The target is a DUF7352 domain-containing protein from Deinococcus, possibly just one domain of it. Its site combines several strands with their neighboring loops.

Target sequence: MTRDIIFKYPLQHGPDGTVLTLPHGAQPVHAGLQRTGPQLWIRHVDSRQGPTDVRTFRIVATGEVFPVDAGHIATYFSGDLVWHVIELTRPKAPARPSSGWLS

Starting minibinder, 85 residues: SKKMSKKERKLLKRFVKRIKKIMKKYGYEFKPYKGDKSLAALIKGLKGNGKLVAIVIIGYAIQLVSDDPEARKELNELKEELEAA

The two are predicted to dock like this:
């Protein structure tokens, strides 16, 4: 019987964000700060088999600029601090980046 | 936990000094190491990564001035410089 599960995934501050390989269709549902740092709770299938996507999440502060094509995932509070988790649009690794350069 | 390297400590000190200068220019009192328990907890979790500590501190500064377009702009420009450092 296929079932869903919610796991938490640690997030890192910084411009490169946090890169996760997640089951296809994974749904972030909450973000928050715990003693071990910022976390993102994600609902996905309870299986390590099947298709996956590479997804990139970045933490930004209120008033911080970020790419216009990024999606908003969650906003969380830590005392008076307000943080936003956004999802960056990243191209997949180039399949043949060098094929066009020599011609 | 891992101790911050001399290079990372110098980078952190340089950027915090620049953030404080901008905050003072626009009339904001800024004490990133004192008084805010949420910020202190975040910094502790970065395990001595000076660049990431500076990124968190500038994010805190930006949200303090988010209603001030000129201060927000200067801090965002400084953040871009920090991220490239």
């Amino acid at each position: 019987m296929t079932r869903d599960i919610i796991f938490k995934y640690p997030l890192q501050h910084g411009p490169d964000g946090t890169v996760l390989t997640l089951p296809h269709g994974a749904q972030p549902v909450h973000a928050g700060l715990q003693r071990t740092g910022p976390q993102l709770w994600i609902r996905h299938v309870d299986s390590r088999q099947g298709p996956t996507d590479v997804r990139t999440f970045r933490i930004v502060a209120t008033g911080e600029v970020f790419p216009v094509d990024a999606g908003h995932i969650a906003t969380y509070f830590s005392g008076d601090l307000v943080w936003h988790v956004i999802e960056l649009t990243r191209p997949k690794a180039p399949a043949r980046p060098s094929s066009g350069w020599l011609s | 936990s891992k101790k911050m390297s001399k290079k990372e400590r110098k980078l952190l000190k340089r950027f915090v000094k620049r953030i404080k200068k901008i905050m003072k220019k626009y009339g904001y009192e800024f004490k990133p190491y004192k008084g805010d328990k949420s910020l202190a907890a975040l910094i502790k979790g970065l395990k001595g990564n000076g660049k990431l500590v500076a990124i968190v501190i500038i994010g805190y500064a930006i949200q303090l001035v988010s209603d001030d377009p000129e201060a927000r702009k200067e801090l965002n420009e400084l953040k871009e410089e920090l991220e490239a450092a």

All structures and outcomes here are model predictions, not experimental measurements.

Binder helix 2 starts against target H13, S78, L81 and W83. Helix 3 spans target H13–G14, A61–E64 and L81–V82, while helix 4 meets target P15, R58 and G63–V65. Each trial mutates the working design, meaning the best binder so far, and is compared with it.

Trial 1, with S38G, Q63V and R72A, is predicted to be severely damaging. Binder S38 and Q63 originally hydrogen-bond to the backbone of target S78 and V82, respectively, and R72 rests against target G63. The new side chains cannot form those bonds, a plausible cost, but the variant cannot be placed reliably.

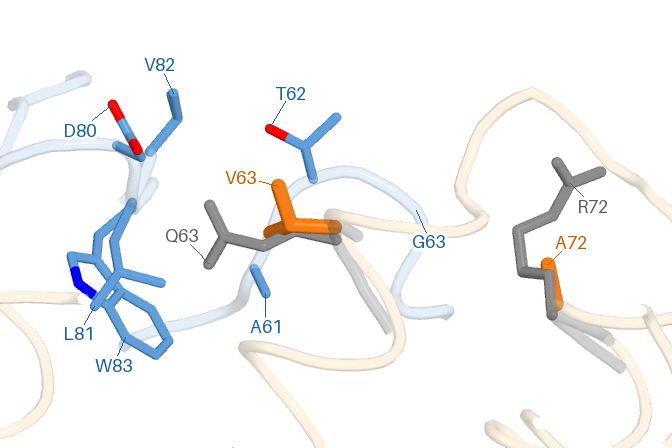
Q63V and R72A near target A61, G63 and V82, with old side chains gray, new ones orange and target residues blue. These views use one predicted model apiece and draw its polar contacts as dashes; the discussion ignores those that don't recur across predictions.

Trial 2 combines I55L, N76Q and K79Q, and the calculation strongly disfavors it. Beforehand, binder I55 touches target G14, N76 hydrogen-bonds to the target backbone at G63 and V65, and K79 forms a salt bridge with target E64. The new contacts are uncertain, though a longer amide and a missing charge could both unsettle helix 4.

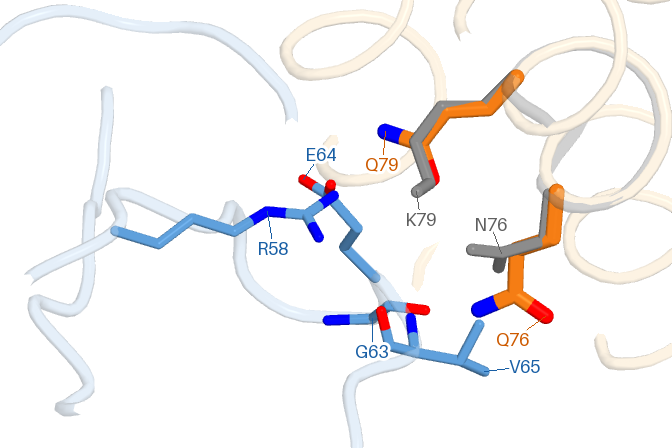
N76Q and K79Q overlaid on the earlier pose, beside target R58, G63, E64 and V65.

In trial 3, S38T, S66T, N76S and E80A give a design predicted to bind much more weakly. Both S38 and N76 of the binder had bonded to target backbone, while S66 met target T62 and E80 grazed target V65. With no dependable model of the new complex, the cause stays open.

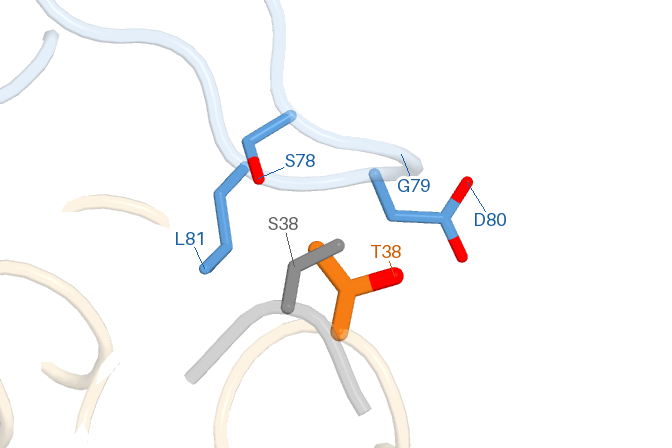
S38T beside target S78 through L81.

Trial 4 makes V56F alone, which is predicted to be damaging. On helix 3, the phenylalanine keeps valine's contact with target H13 and also reaches target W83, but binder L42 loses H13. The ring may be crowding its neighbor.

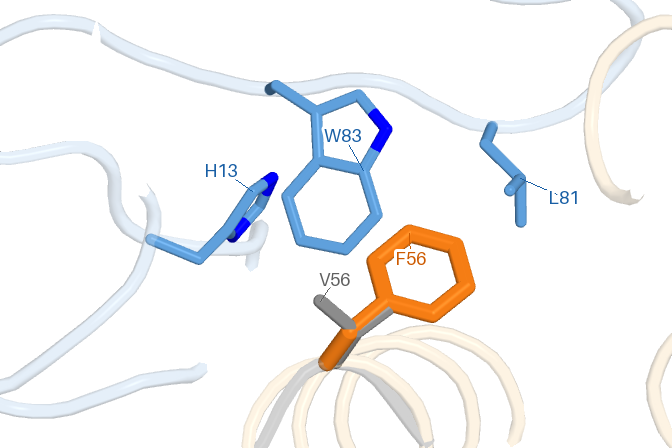
V56F with target H13, L81 and W83.

Trial 5, carrying Y60R, R72K and E80D, is disfavored. Binder Y60 had covered target L81, and a charged arginine is probably a poorer partner for leucine. However, the helix 4 side chains near target G63 and V65 also shorten, and the resulting arrangement is unresolved.

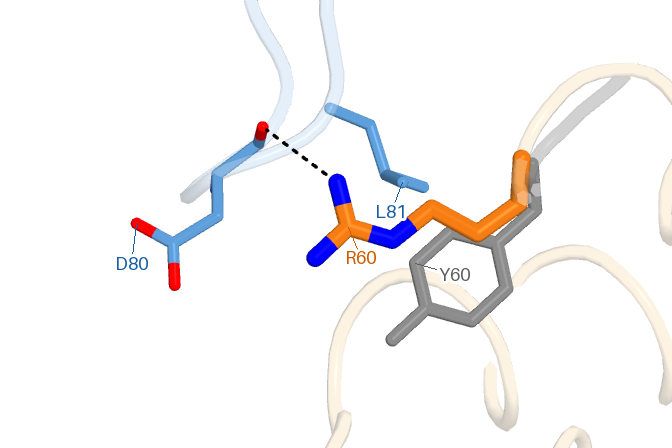
Y60R next to target D80 and L81.

Trial 6 brings L52E, I62M, K79Y and E83H, and weaker binding is predicted. Binder E52 gains a hydrogen bond to the backbone of target H13, and M62 stays against target G63 and E64. Binder Y79 hydrogen-bonds to E64 and H83 still meets target P15, but the salt bridges to target E64 and R58 disappear. Contacts from binder L42 to target W83 and binder I55 to target G14 also go, so the losses may outweigh the gains.

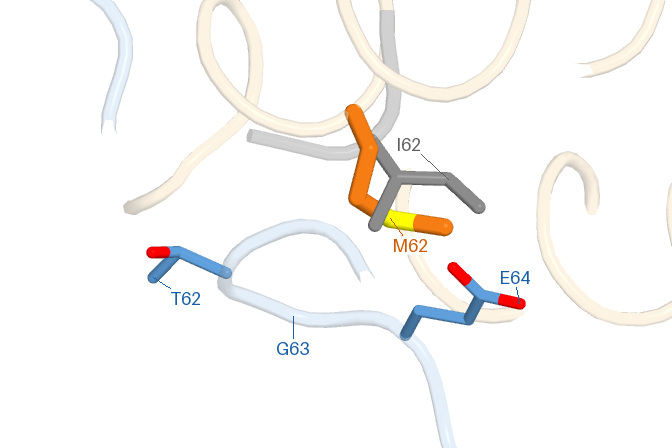
I62M beside target T62, G63 and E64.

Trial 7 is D36N, predicted to be advantageous. This binder loop residue goes from brushing target L81 to brushing both D80 and L81. Such light contact explains little, but removing a negative charge near target D80 may ease repulsion. N36 joins the working design.

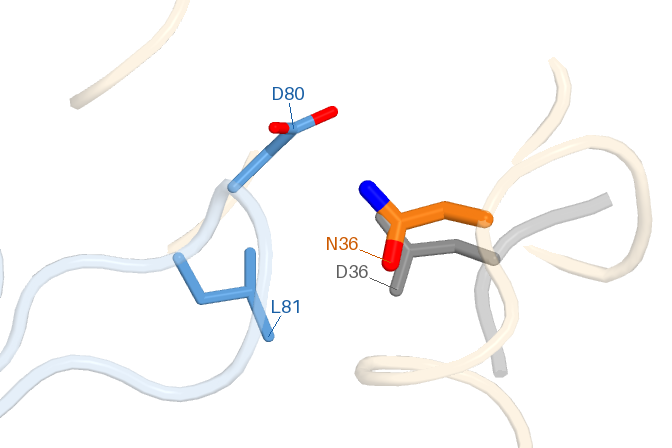
D36N near target D80 and L81.

With S38N, L39F and R72M, trial 8 is heavily disfavored. Binder S38 and L39 both sit against target L81 in the working design, and R72 meets target G63. Larger residues might crowd helix 2 against the target, although no trustworthy pose is available to check.

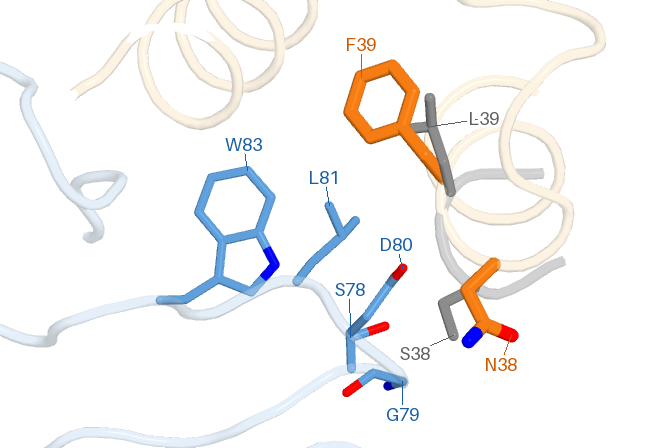
S38N and L39F with target S78, L81 and W83.

Trial 9 introduces S38N, L42H, Q63L and N76H, for a large predicted loss of binding. It replaces the binder side chains that bond to target backbone and puts a polar ring where leucine met target H13 and W83. Where this variant would sit is unclear.

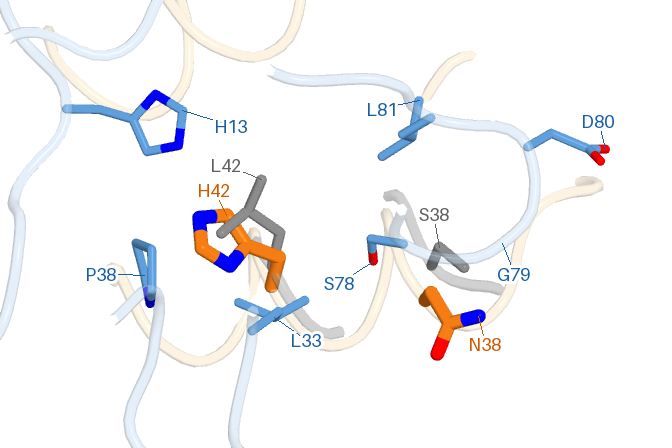
L42H and S38N overlaid on the earlier pose, near target H13, S78 and L81.

In trial 10, G59P, Q63S, N76H and E83D are together predicted to be very damaging. Binder S63 touches target T62 but lacks glutamine's backbone bonds to target D80 and V82. Binder H76 keeps the bond to target V65 but not G63, and D83 loses target P15 and R58. Binder K79 also lies less closely against target E64, and proline may strain helix 3.

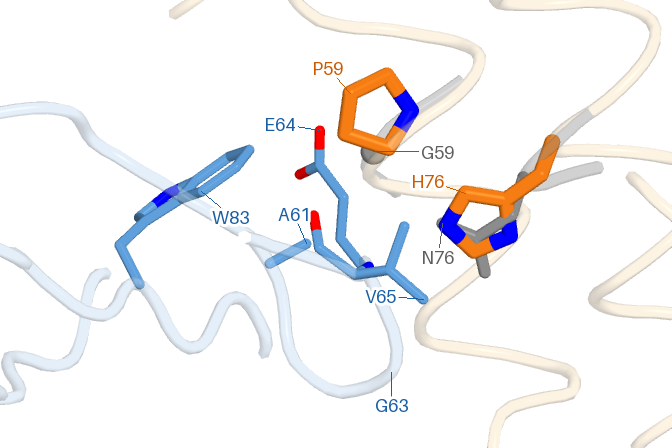
N76H and G59P with target A61, G63, E64 and V65.

Trial 11 makes L42I, I55H and G59A, and the result is predicted to bind more tightly. Binder I42 retains target H13 and W83, while H55 settles against target G14 and P15, which isoleucine only skimmed. Binder A59 adds a methyl group against target W83, and N36 closes on target L81. Better packing plausibly outweighs the lost salt bridge between binder E83 and target R58. All three mutations carry forward, with their individual shares unknown.

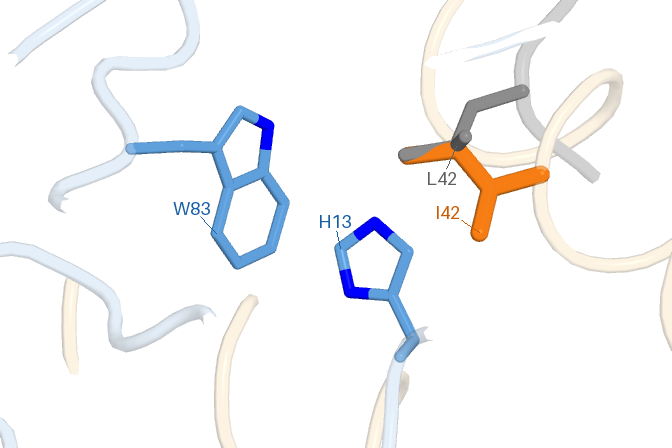
L42I beside target H13 and W83.

Trial 12, S38A, is predicted to be tolerated, with essentially no change. Alanine still fits against target S78 and L81 without serine's hydrogen bond, which suggests that small size matters more here than the bond. The working design keeps serine.

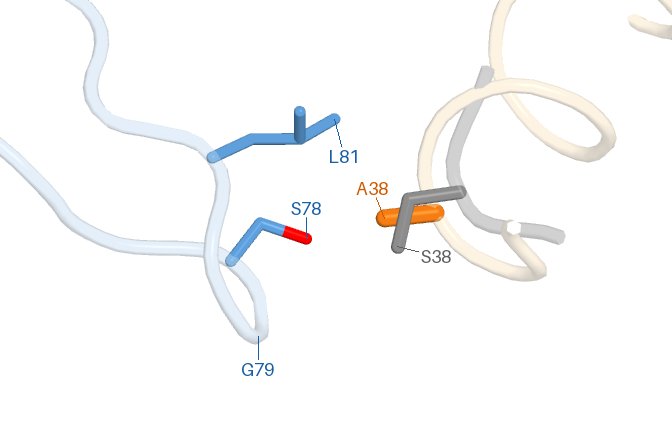
S38A with target S78, G79 and L81.

K31E, in trial 13, leaves the prediction about level. Neither side chain in this binder loop makes lasting target contact, which may be why reversing the charge matters little, even though binder N36 loosens from target L81. The mutation is not kept.

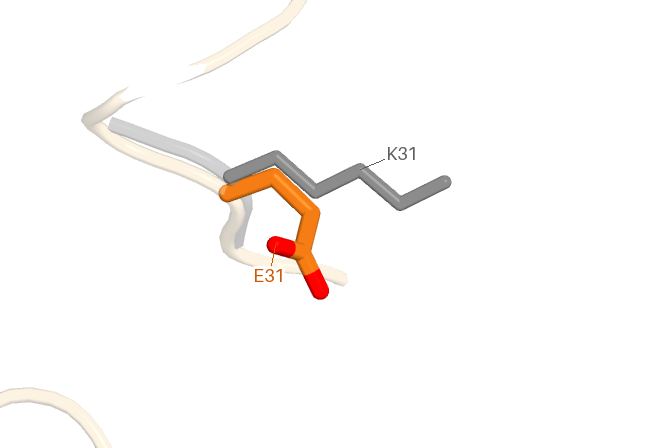
K31E, with no target residue close enough to draw.

Trial 14 combines H55V, R72K and K79L and is strongly disfavored. Binder V55 scarcely reaches target G14 and P15, while K72 preserves contact with target G63. Binder L79 touches target E64 but gives up lysine's salt bridge to it and backbone bond to target V65. The losses at 55 and 79 are likely contributors, despite binder E83 pairing with target R58 again.

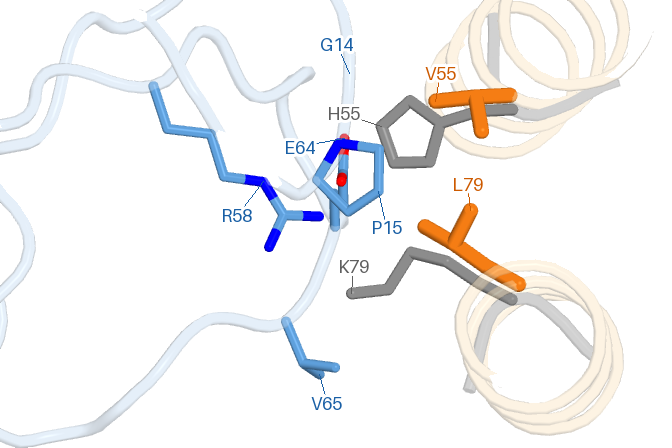
K79L and H55V near target G14, P15, E64 and V65.

Trial 15 makes L39A, L52Y, V56F and Q63Y, a set predicted to be tolerated without gain. Binder position 39 remains peripheral, Y52 spreads over target Q12 and G14–D16 and hydrogen-bonds to D16, and F56 adds target W83. Binder Y63 bonds to the target backbone at D80 instead of V82, and binder H55 and E83 engage target R58. These gains may offset a cost like that of V56F in trial 4. The working design is unchanged.

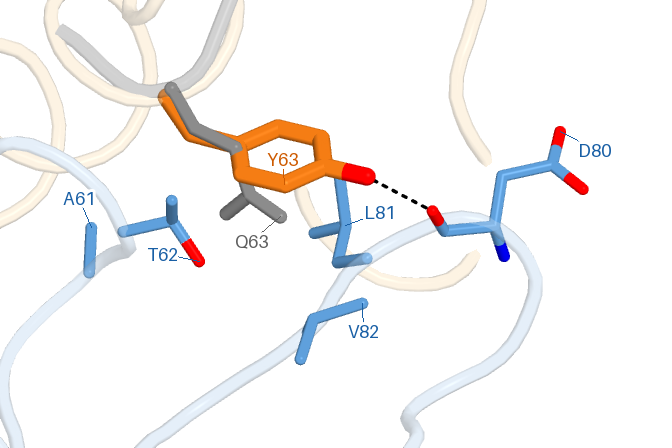
Q63Y among target T62, D80, L81 and V82.

For trial 16, L52I, I62L and E83D are predicted to weaken binding. Binder I52 sits more closely on target H13 and G14, L62 retains target G63 and E64, and D83 retains target P15. Binder Q63 loses its packing against target V82, but the contacts offer no clear explanation.

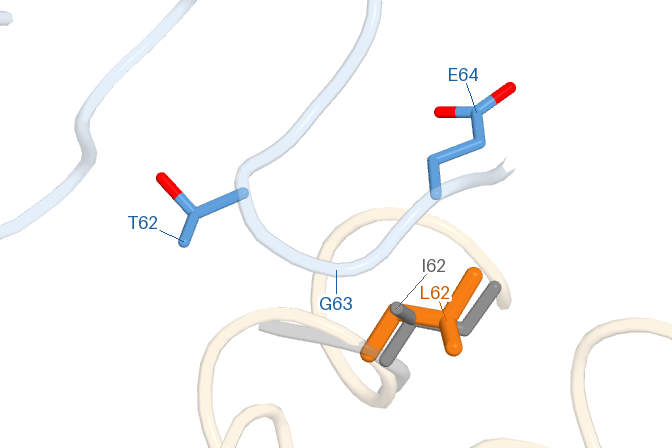
I62L next to target T62, G63 and E64.

Trial 17, with I19T, L52S, E80A and L82F, is favored by the calculation. Binder positions 19 and 82 have no stable target contact before or after, S52 skims target H13–P15 as leucine did, and A80 drops a faint contact with target V65. The benefit may be indirect, since binder V56 now reaches target W83 and E83 regains its salt bridge to target R58. All four mutations enter the working design.

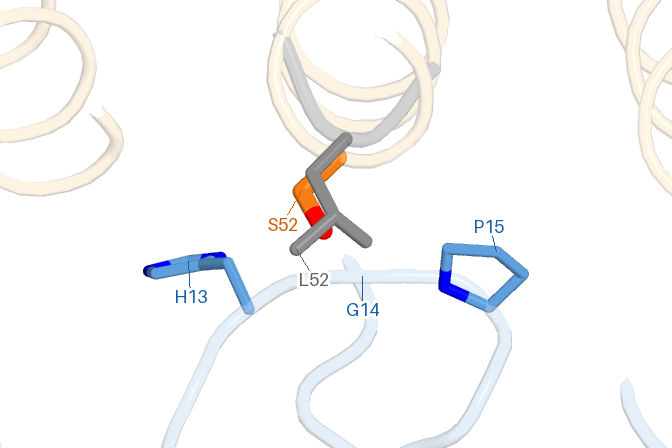
L52S beside target H13, G14 and P15.

Trial 18 introduces N36Q, S38T, V56L and E83D, and much weaker binding is predicted. Binder Q36 and T38 draw back from target L81, T38 lacks the backbone bond to target S78, and D83 no longer pairs with target R58. Binder L56 holds target H13 and W83 while I42 loses both, perhaps through crowding. A new bond from binder S52 to the H13 backbone apparently cannot compensate.

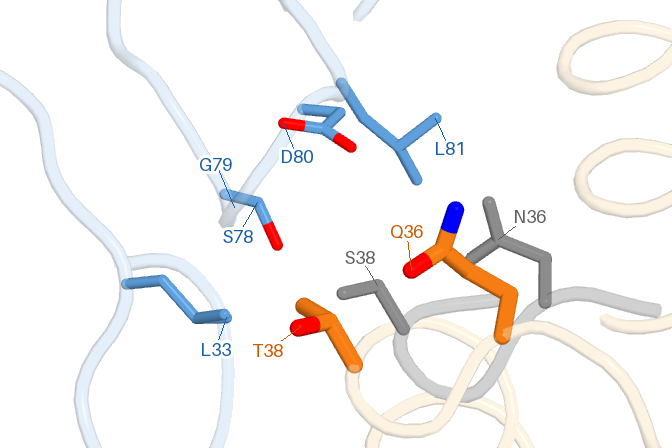
S38T and N36Q near target S78 through L81.

In trial 19, I42T, L46V and N76D are predicted to be highly damaging. Binder T42 keeps target H13 but loses W83, and position 46 remains marginal. Binder D76 still touches target V65 but loses the backbone bonds, plausibly because aspartate lacks asparagine's donor group. Binder N36, V56 and Q63 also slip from target L81, W83 and A61, respectively, although S52 again bonds to target H13.

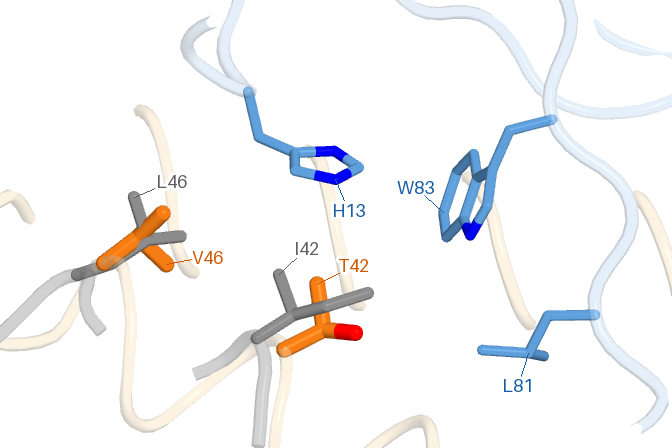
I42T and L46V with target H13, L81 and W83.

The best design overall comes from trial 17 and is strongly favored over the start. It carries I19T, D36N, L42I, L52S, I55H, G59A, E80A and L82F.

Final sequence: SKKMSKKERKLLKRFVKRTKKIMKKYGYEFKPYKGNKSLAAIIKGLKGNGKSVAHVIIAYAIQLVSDDPEARKELNELKAEFEAA

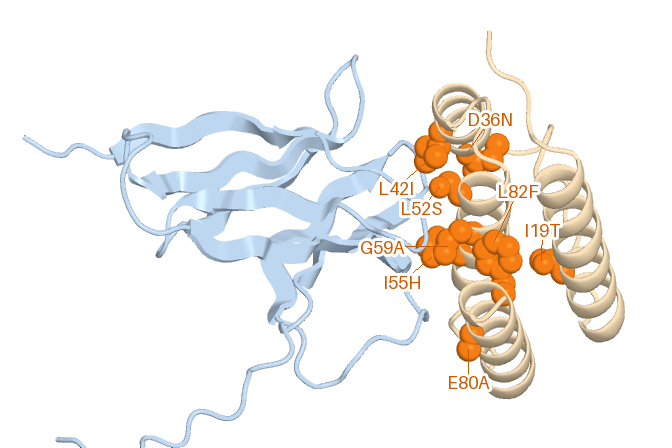
The whole final complex, with the target pale blue, the binder pale orange and side chains that differ from the start as orange spheres.

The predictions favor a binder that covers target H13 and W83 with modestly sized hydrophobic residues, here I42, V56 and A59, and lays H55 over target G14 and P15. Around target L81, they favor neutral asparagine over aspartate at binder position 36, accept serine or alanine at 38, and retain an aromatic Y60. Along the target's exposed backbone, they favor hydrogen-bonding side chains of suitable reach, binder Q63 and N76, with I62 resting on target G63 and E64. Binder K79 and E83 complement the charges of target E64 and R58, although the R58 salt bridge can be lost in a favored design.

The calculations argue against extra bulk at binder positions 38 and 56, short or nonpolar residues at 63, replacing N76, removing the charge at 79 and shortening E83. Apart from V56F, these warnings come from combined mutations, so they are less certain for any one position.